Nanobody substitutions on a helical face of FliJ

The surface this nanobody covers is largely helical, with exposed aromatic and aliphatic side chains set among charged ones. It belongs to the flagellar protein FliJ from Laceyella.

Target sequence: MFTHRFEQEILLIQRDIQDCERQIAFHQDEMQRAHRHGETEIERFHRQEQLRWERKLRECTRDLIQAEQRLELAKQEEAAFLARNSDARQAGRSRNTWS

Starting nanobody: EVQLQASGGGLVQAGGSLRLSCAASGSIFNGDNMAWYRQSPGKERELVAKSIGLITIYADSVKGRFTISNDAAKNTVDLQMNSLKPEDTAVYYCNARIPGGVGSPSAAEDVWGQGTQVTVSS

A model of the two together, with the target as the first chain:
Amino acid sequence: MFTHRFEQEILLIQRDIQDCERQIAFHQDEMQRAHRHGETEIERFHRQEQLRWERKLRECTRDLIQAEQRLELAKQEEAAFLARNSDARQAGRSRNTWS
Amino acid sequence: EVQLQASGGGLVQAGGSLRLSCAASGSIFNGDNMAWYRQSPGKERELVAKSIGLITIYADSVKGRFTISNDAAKNTVDLQMNSLKPEDTAVYYCNARIPGGVGSPSAAEDVWGQGTQVTVSS
């Protein structure tokens, strides 16, 4: 199975991205709440945490792009294999299907 | 699911000390937006101490007597209460503010522990 490990990797990275997005939204909301209450130190803390999670999100997004490229390569290898086996099947050889 | 369990309450004479502990189970990211509140009969719940990262905030009535501390590795927040007064008698609640769950309409949620009774006798 050419693609299964790559598809699993992508799902895990997508979960991490969702976690980052929730953390960013949380710290944005807490920052606004602290601002309304005049709590400058707490507001600064949440701004710094928001920035940290935004950096993590960029890292996860880069990792997703790389994982998608690996999956695309695996799909191309599978398609090439299937094309060779389709030609061999017309000459009396068995066909194998990969997914 | 995040759950909080408070412990350490009891009966103590005025001038005495107690240490409350709040243990978290489940996922609490960073464990660093936690607080203790208290409520006396017939009164609204009031903030006692709050810990956010390295920042601590105390109600004026407890400054110099109470100390909040958290341990992110143990997922606990503790309240050391010294020089207790009868006016400190209340049910004490721990609280965490955490990211809203998947599908939640809110970016932030409050989680509350069960209360623990503190009674300070004269």
């Amino acid at each position: 199975m050419f693609t299964h490990r790559f598809e699993q990797e992508i799902l895990l990275i997508q979960r991490d991205i969702q976690d980052c997005e929730r953390q960013i939204a949380f710290h944005q909301d807490e920052m606004q709440r602290a601002h309304r209450h005049g709590e400058t130190e707490i507001e600064r803390f949440h701004r710094q945490e928001q920035l940290r999670w935004e950096r993590k999100l960029r890292e996860c997004t880069r990792d997703l792009i790389q994982a998608e490229q690996r999956l695309e390569l695996a799909k191309q290898e599978e398609a090439a294999f299937l094309a060779r086996n389709s030609d061999a099947r017309q000459a009396g050889r068995s066909r194998n299907t990969w997914s | 699911e995040v759950q909080l369990q408070a412990s350490g309450g009891g009966l103590v004479q005025a001038g005495g000390s107690l240490r409350l502990s709040c243990a978290a189970s489940g996922s609490i990211f960073n464990g660093d937006n936690m607080a203790w509140y208290r409520q006396s009969p017939g009164k609204e719940r009031e903030l006692v101490a709050k810990s956010i990262g390295l920042i601590t905030i105390y109600a004026d009535s407890v400054k110099g007597r109470f100390t909040i501390s958290n341990d992110a590795a143990k997922n606990t927040v503790d309240l050391q209460m010294n020089s207790l007064k009868p006016e400190d008698t209340a049910v004490y609640y721990c609280n965490a503010r955490i990211p809203g769950g998947v599908g939640s309409p809110s970016a932030a949620e409050d989680v509350w522990g069960q209360g623990t009774q503190v009674t300070v006798s004269s």

All structures and effects on binding here are estimates from structure prediction, and none has been measured. Residues are numbered sequentially along each chain, not by an antibody scheme.

At the start, the binder's CDR3 lies along target residues Arg22, Ala25, Phe26, Asp29, Glu30 and Arg33, while CDR2 covers target Glu41, Ile42 and Phe45. From CDR1, Asn33 donates a hydrogen bond to target Glu30. Each variant is made from the best design so far, called the parent, and compared with it. All substitutions are in the binder.

1. What does A108P do in CDR3? Result: it is predicted to be strongly deleterious. Binder Ala108 rests against target Phe26, but with proline the model finds no reliable binding arrangement. Proline restricts the backbone and removes its amide hydrogen, either of which might disturb the loop.

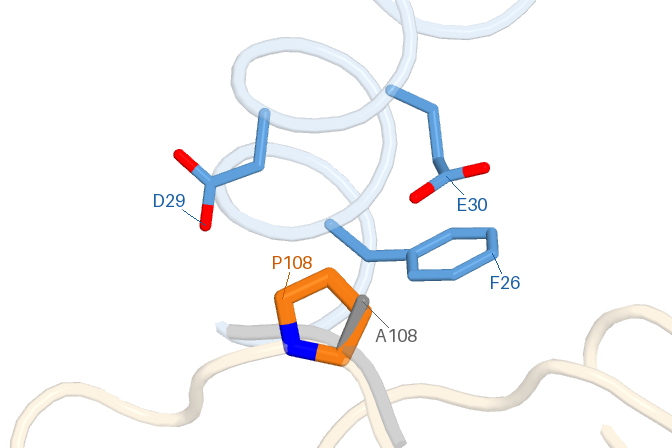
A108P beside target Phe26, Asp29 and Glu30, with the old side chain in gray, the new one in orange and target residues in blue. Each close-up shows one of several predicted models, with close polar atoms joined by dashes; the text counts only contacts that most of the models share.

2. How does A108L fare at the same position? Result: the variant ranks far lower. Leucine is chemically a reasonable partner for target Phe26, yet the complex can no longer be placed with confidence. It may reach too far for the space alanine occupies.

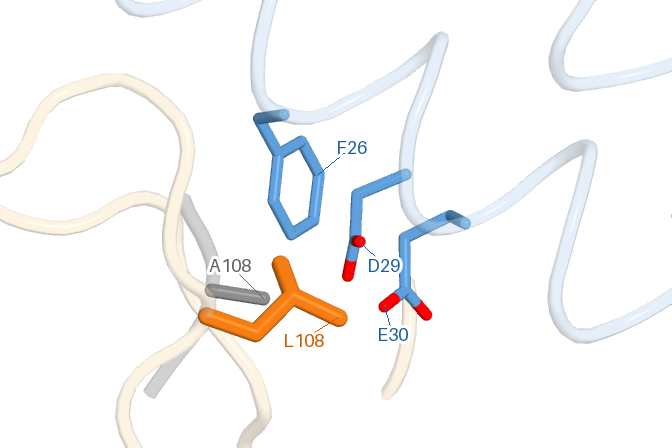
A108L overlaid on the parent's pose, with target Phe26, Asp29 and Glu30.

3. What follows from R97Y, near the beginning of CDR3? Result: this is a much poorer predicted binder. Binder Arg97 forms a salt bridge with target Glu30 and lies against target Arg33, despite their like charges. Tyrosine cannot supply that salt bridge, a plausible reason why no dependable pose emerges.

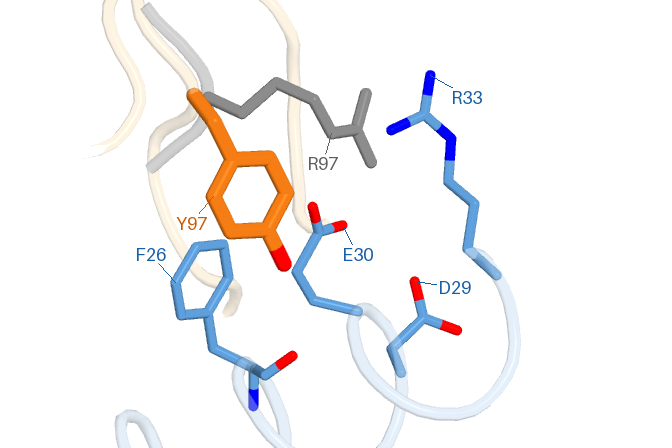
R97Y superimposed on the parent complex, near target Phe26, Asp29, Glu30 and Arg33.

4. What happens with F29L+R97N+I98P+V102G, spanning CDR1 and CDR3? Result: the combination comes out far behind in the prediction. In the parent, Phe29 and Ile98 only graze target Gln23 and Phe26, respectively, while Val102 sits against target Arg22. The variant's placement is uncertain. Losing the charge of Arg97 is a likely contributor, but the four substitutions cannot be separated.

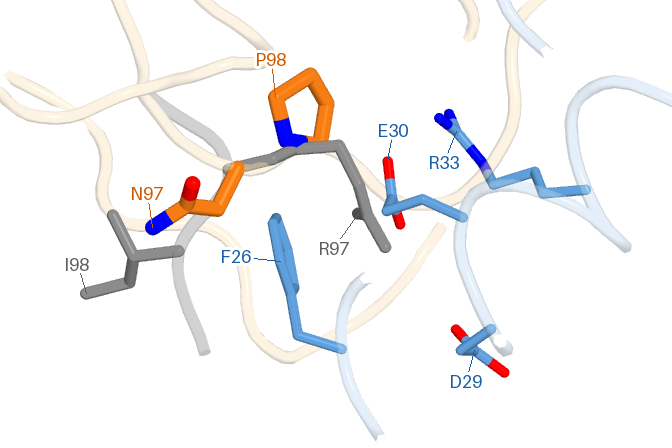
R97N and I98P on the parent's pose, with target Phe26, Asp29, Glu30 and Arg33.

5. And F29D+A108L? Result: the pair ranks far lower. Again there is no trustworthy model of the complex. A108L has this effect alone, so we learn little about putting aspartate at binder position 29, on the fringe of the interface.

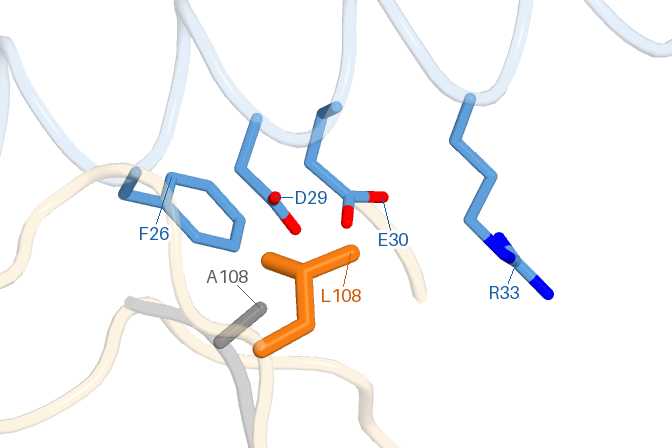
A108L overlaid on the parent, alongside target Phe26, Asp29, Glu30 and Arg33.

6. What does position 108 make of A108V? Result: it is predicted to be beneficial, and the variant becomes the parent. Valine keeps alanine's contact with target Phe26 and adds one with target Glu30. Set beside leucine and proline, this suggests room for a compact branched side chain that leaves the backbone amide intact.

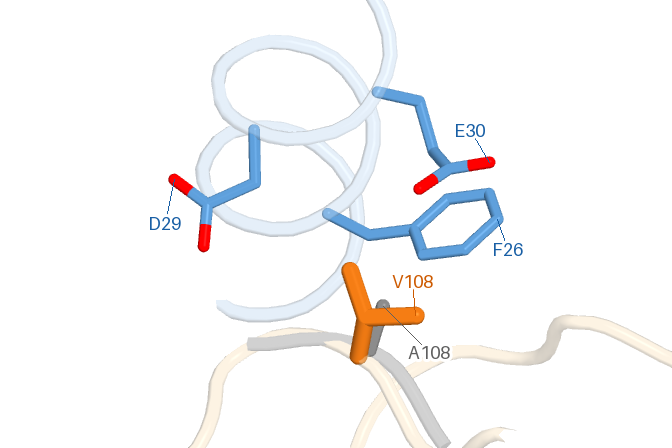
A108V with target Phe26, Asp29 and Glu30.

7. How does G53F+I55R+I98V+V108I, across CDR2 and CDR3, compare? Result: it is a far poorer predicted binder. The parent's Ile55 lies against target Glu41, Ile42 and Phe45, with Gly53 just brushing Phe45. The variant has no convincing pose. Charge on this largely hydrophobic patch or extra bulk at binder position 53 or 108 could be responsible, and I98V, at the edge of target Phe26, cannot be judged separately.

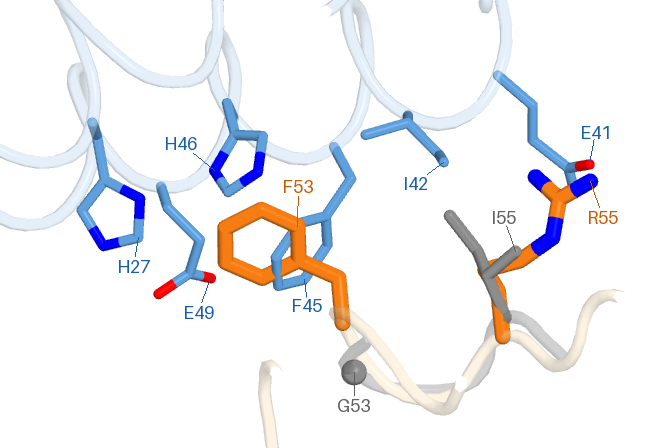
I55R and G53F laid over the parent, near target His27, Glu41, Ile42, Phe45, His46 and Glu49.

8. What comes of I52V+V102P, in CDR2 and CDR3? Result: the pair comes out ahead in the prediction and is carried forward. Val52 still meets target Ile42 and Phe45, Pro102 still meets target Arg22, and binder Ile57 gains contact with target Glu39. The smaller valine may let CDR2 settle differently, or proline may steady CDR3, but neither is tested alone.

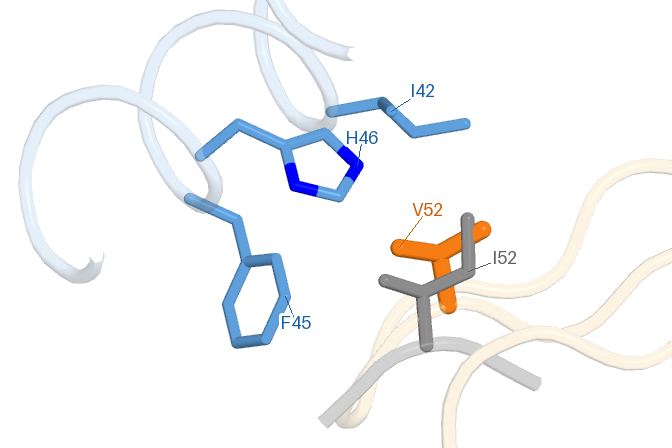
I52V beside target Ile42, Phe45 and His46.

9. What is the effect of A107E in CDR3? Result: the variant ranks lower. Glutamate preserves alanine's contact with target Ala25 but brings a negative charge close to target Asp29. Repulsion between the carboxylates is the natural inference.

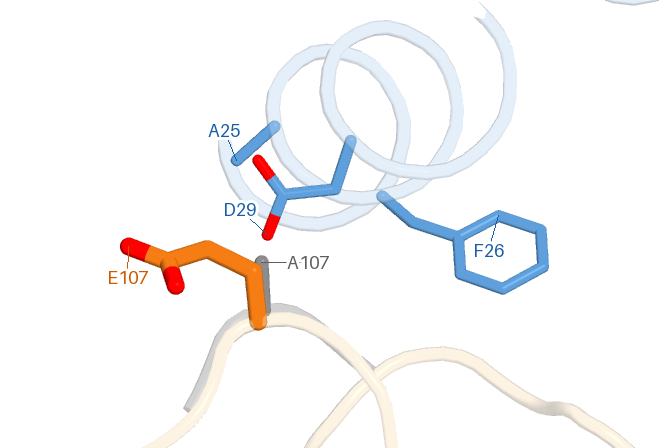
A107E with target Ala25, Phe26 and Asp29.

10. Where does V52A+R97K+I98E+P99A stand? Result: it falls far behind in the prediction, and no pose is well supported. Alanines offer less surface where Val52 meets target Ile42 and Phe45 and where Pro99 meets target Phe26, and Glu98 adds charge near that same Phe26. Lysine retains the charge of Arg97, but with so many changes we cannot tell whether it could serve in its place.

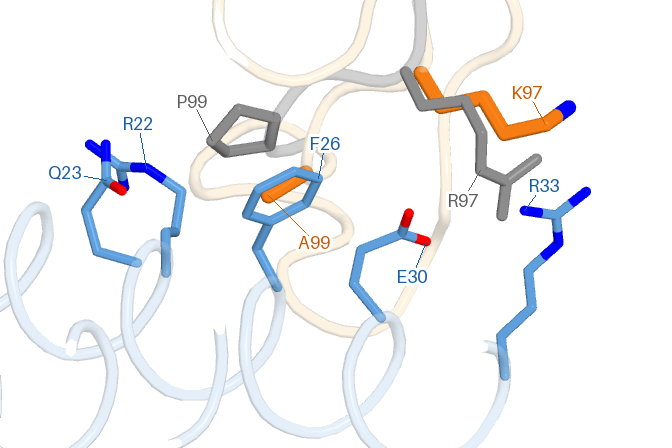
R97K and P99A on the parent's pose, with target Arg22, Gln23, Phe26, Glu30 and Arg33.

11. What about L54R in CDR2? Result: it is predicted to be neutral, and the parent stays. Neither leucine nor arginine makes a consistent contact with the target, which probably explains why so large a chemical change matters so little.

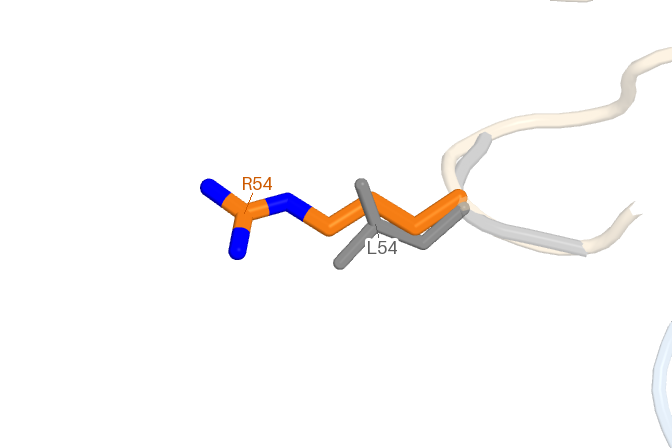
L54R, with no target residue near enough to be drawn.

12. How does N30S in CDR1 play out? Result: the variant ranks about level with the parent, which is retained. One small polar side chain replaces another, and neither engages the target in a lasting way.

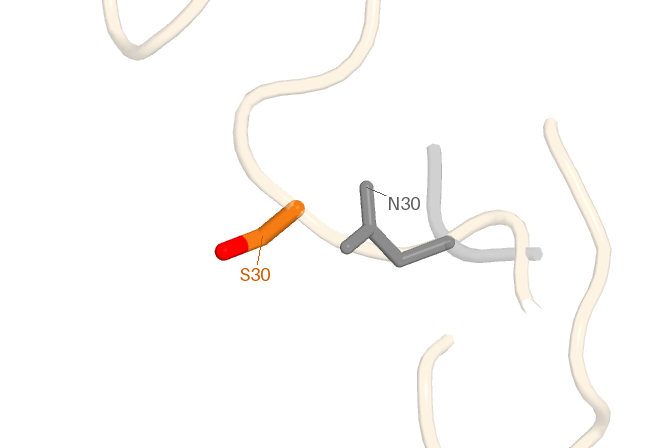
N30S, with the old binder overlaid on the new pose and no target residue close enough to show.

13. What does R97E do? Result: the substitution is predicted to be strongly deleterious. The binder's salt-bridge partner for target Glu30 becomes another acid, and the model cannot settle on a complex. Glutamate might in principle pair with target Arg33, but the outcome suggests that complementing Glu30 matters more.

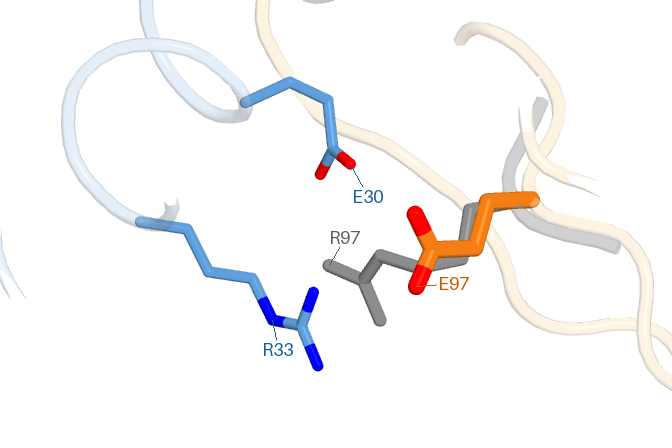
R97E superimposed on the parent, beside target Glu30 and Arg33.

14. What does I55V+I57M+R97I+G101M bring? Result: it ranks far lower. This time the contacts can be followed. Val55 keeps target Glu41 and Ile42, Met57 keeps target Glu39 and Ile42, and Met101, like glycine, only skims target Arg22. Binder Val52 even gains target His46. Ile97, however, loses the salt bridge and hardly reaches target Phe26, Glu30 and Arg33, making it the leading suspect, though it is not isolated.

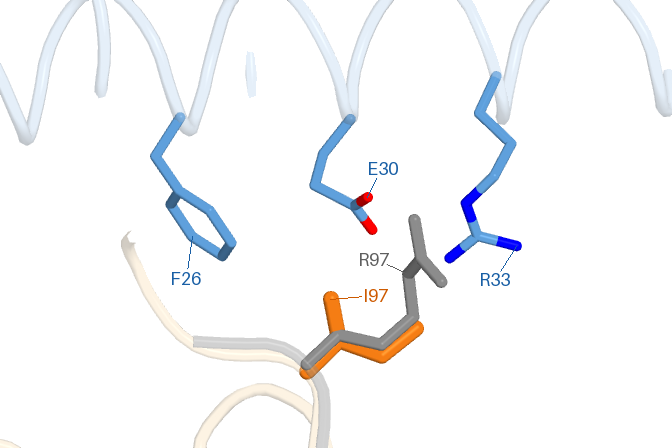
R97I with target Phe26, Glu30 and Arg33.

15. How does N33T+V52L+I55Q+R97E fare? Result: it is a much poorer predicted binder, with no reliable pose. The substitutions affect Asn33's hydrogen bond to target Glu30, the CDR2 contacts around target Ile42 and the Arg97 salt bridge. Since R97E alone produces a similar drop, the other three cannot be assessed here.

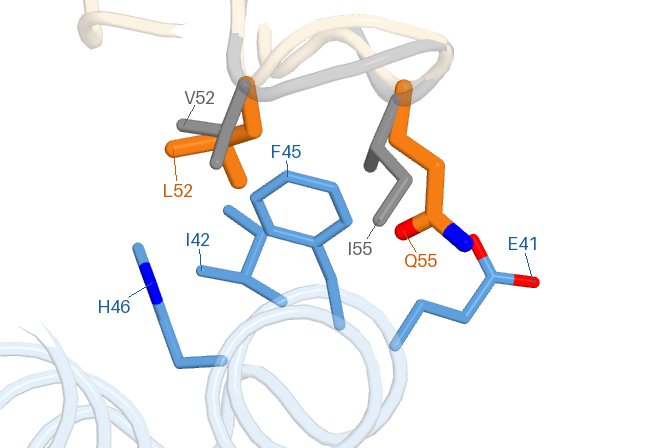
I55Q and V52L overlaid on the parent, with target Glu41, Ile42, Phe45 and His46.

16. And F29S+N33T+I98V+A107H, in CDR1 and CDR3? Result: the variant comes out ahead in the prediction, and all four substitutions pass to the new parent. His107 keeps the contact with target Ala25 and also lies against target Asp29, forming a hydrogen bond to it. Binder Ile55 regains contact with target Phe45. Thr33 gives up the hydrogen bond to target Glu30, only grazing it and His46, while position 29 stays clear of the target and Val98 remains marginal to target Phe26. Histidine offers an appealing explanation, but the gain belongs to the set.

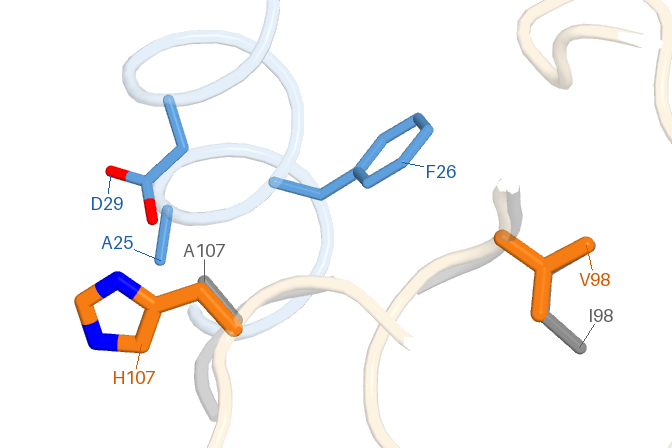
A107H and I98V beside target Ala25, Phe26 and Asp29.

17. What follows from G101N+H107F in CDR3? Result: the pair is predicted to be deleterious. Phenylalanine still covers target Ala25 and Asp29 but cannot make histidine's hydrogen bond, and a new contact between binder Val108 and target Asp29 does not appear to compensate. Asn101 remains only lightly in touch with target Arg22. This fits a preference for a donor at position 107, although G101N may contribute.

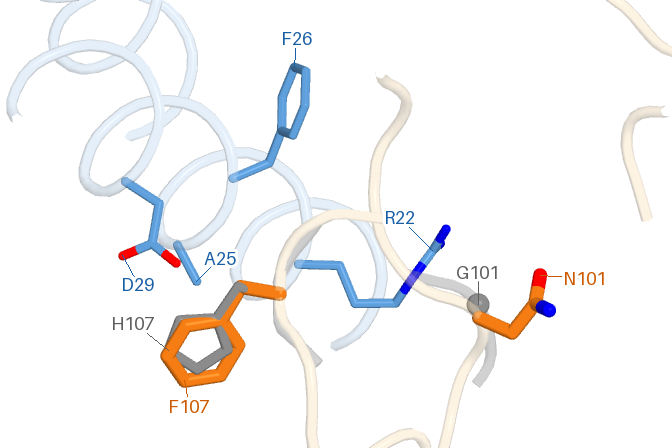
H107F and G101N with target Arg22, Ala25, Phe26 and Asp29.

18. How does G53S+I55D+G100S+G101L compare? Result: it ranks far lower, and its position on the target is uncertain. Aspartate replaces binder Ile55 next to acidic Glu41 and hydrophobic Ile42 and Phe45 of the target, a chemically poor match. The three glycines hardly contact the target, but replacing them could also restrict the shapes of the loops.

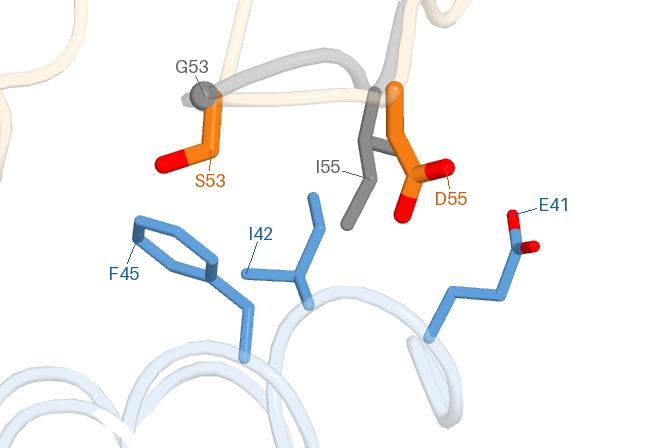
I55D and G53S on the parent's pose, near target Glu41, Ile42 and Phe45.

19. What does G53H do in CDR2? Result: it is predicted to be neutral, so the parent is kept. Histidine lies against target Phe45, which glycine only brushes, but binder Ile55 loses its own contact with that ring. One contact seems simply to replace another.

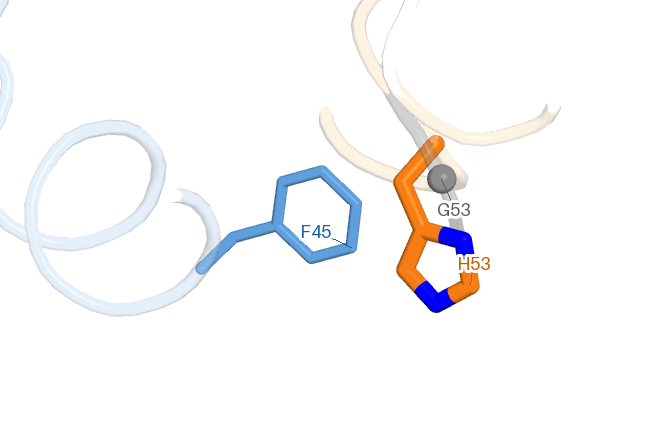
G53H beside target Phe45.

The best design overall is variant 16, which carries F29S+N33T+I52V+I98V+V102P+A107H+A108V relative to the start. It is a far better predicted binder than the starting nanobody, and its interface is modelled with confidence.

Final nanobody: EVQLQASGGGLVQAGGSLRLSCAASGSISNGDTMAWYRQSPGKERELVAKSVGLITIYADSVKGRFTISNDAAKNTVDLQMNSLKPEDTAVYYCNARVPGGPGSPSHVEDVWGQGTQVTVSS

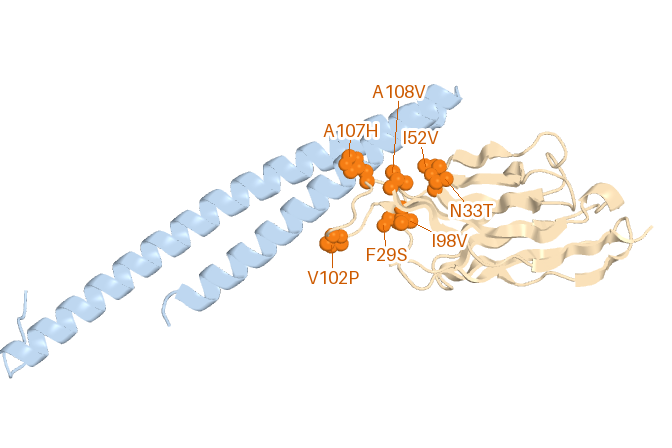
The whole final complex, with the target in pale blue, the binder in pale orange and side chains that differ from the start as orange spheres.

What, then, does this target want? In CDR3, the predictions favor arginine at binder position 97, paired with target Glu30 despite the nearby Arg33. Every variant replacing it ranks far lower, though only tyrosine and glutamate are tested alone. At 108 they favor compact valine against target Phe26 and Glu30, and disfavor leucine and proline. At 107, a hydrogen-bond donor such as histidine appears to suit target Asp29, and an acid is best avoided. Binder Pro99 and Pro102 complete this side, against target Phe26 and Arg22.

In CDR2, the favored design uses aliphatic Val52, Ile55 and Ile57 around target Ile42 and Phe45, with binder Lys50 forming a salt bridge to target Glu39. Charged or polar residues at 55 appear only in combinations that rank far lower, so caution there is an inference. The substitutions tried singly at binder positions 30, 53 and 54 make little predicted difference. Overall, the predictions favor keeping the salt bridge to target Glu30, matching its acidic neighbor Asp29 with a donor, and covering the hydrophobic patches with modestly sized nonpolar side chains.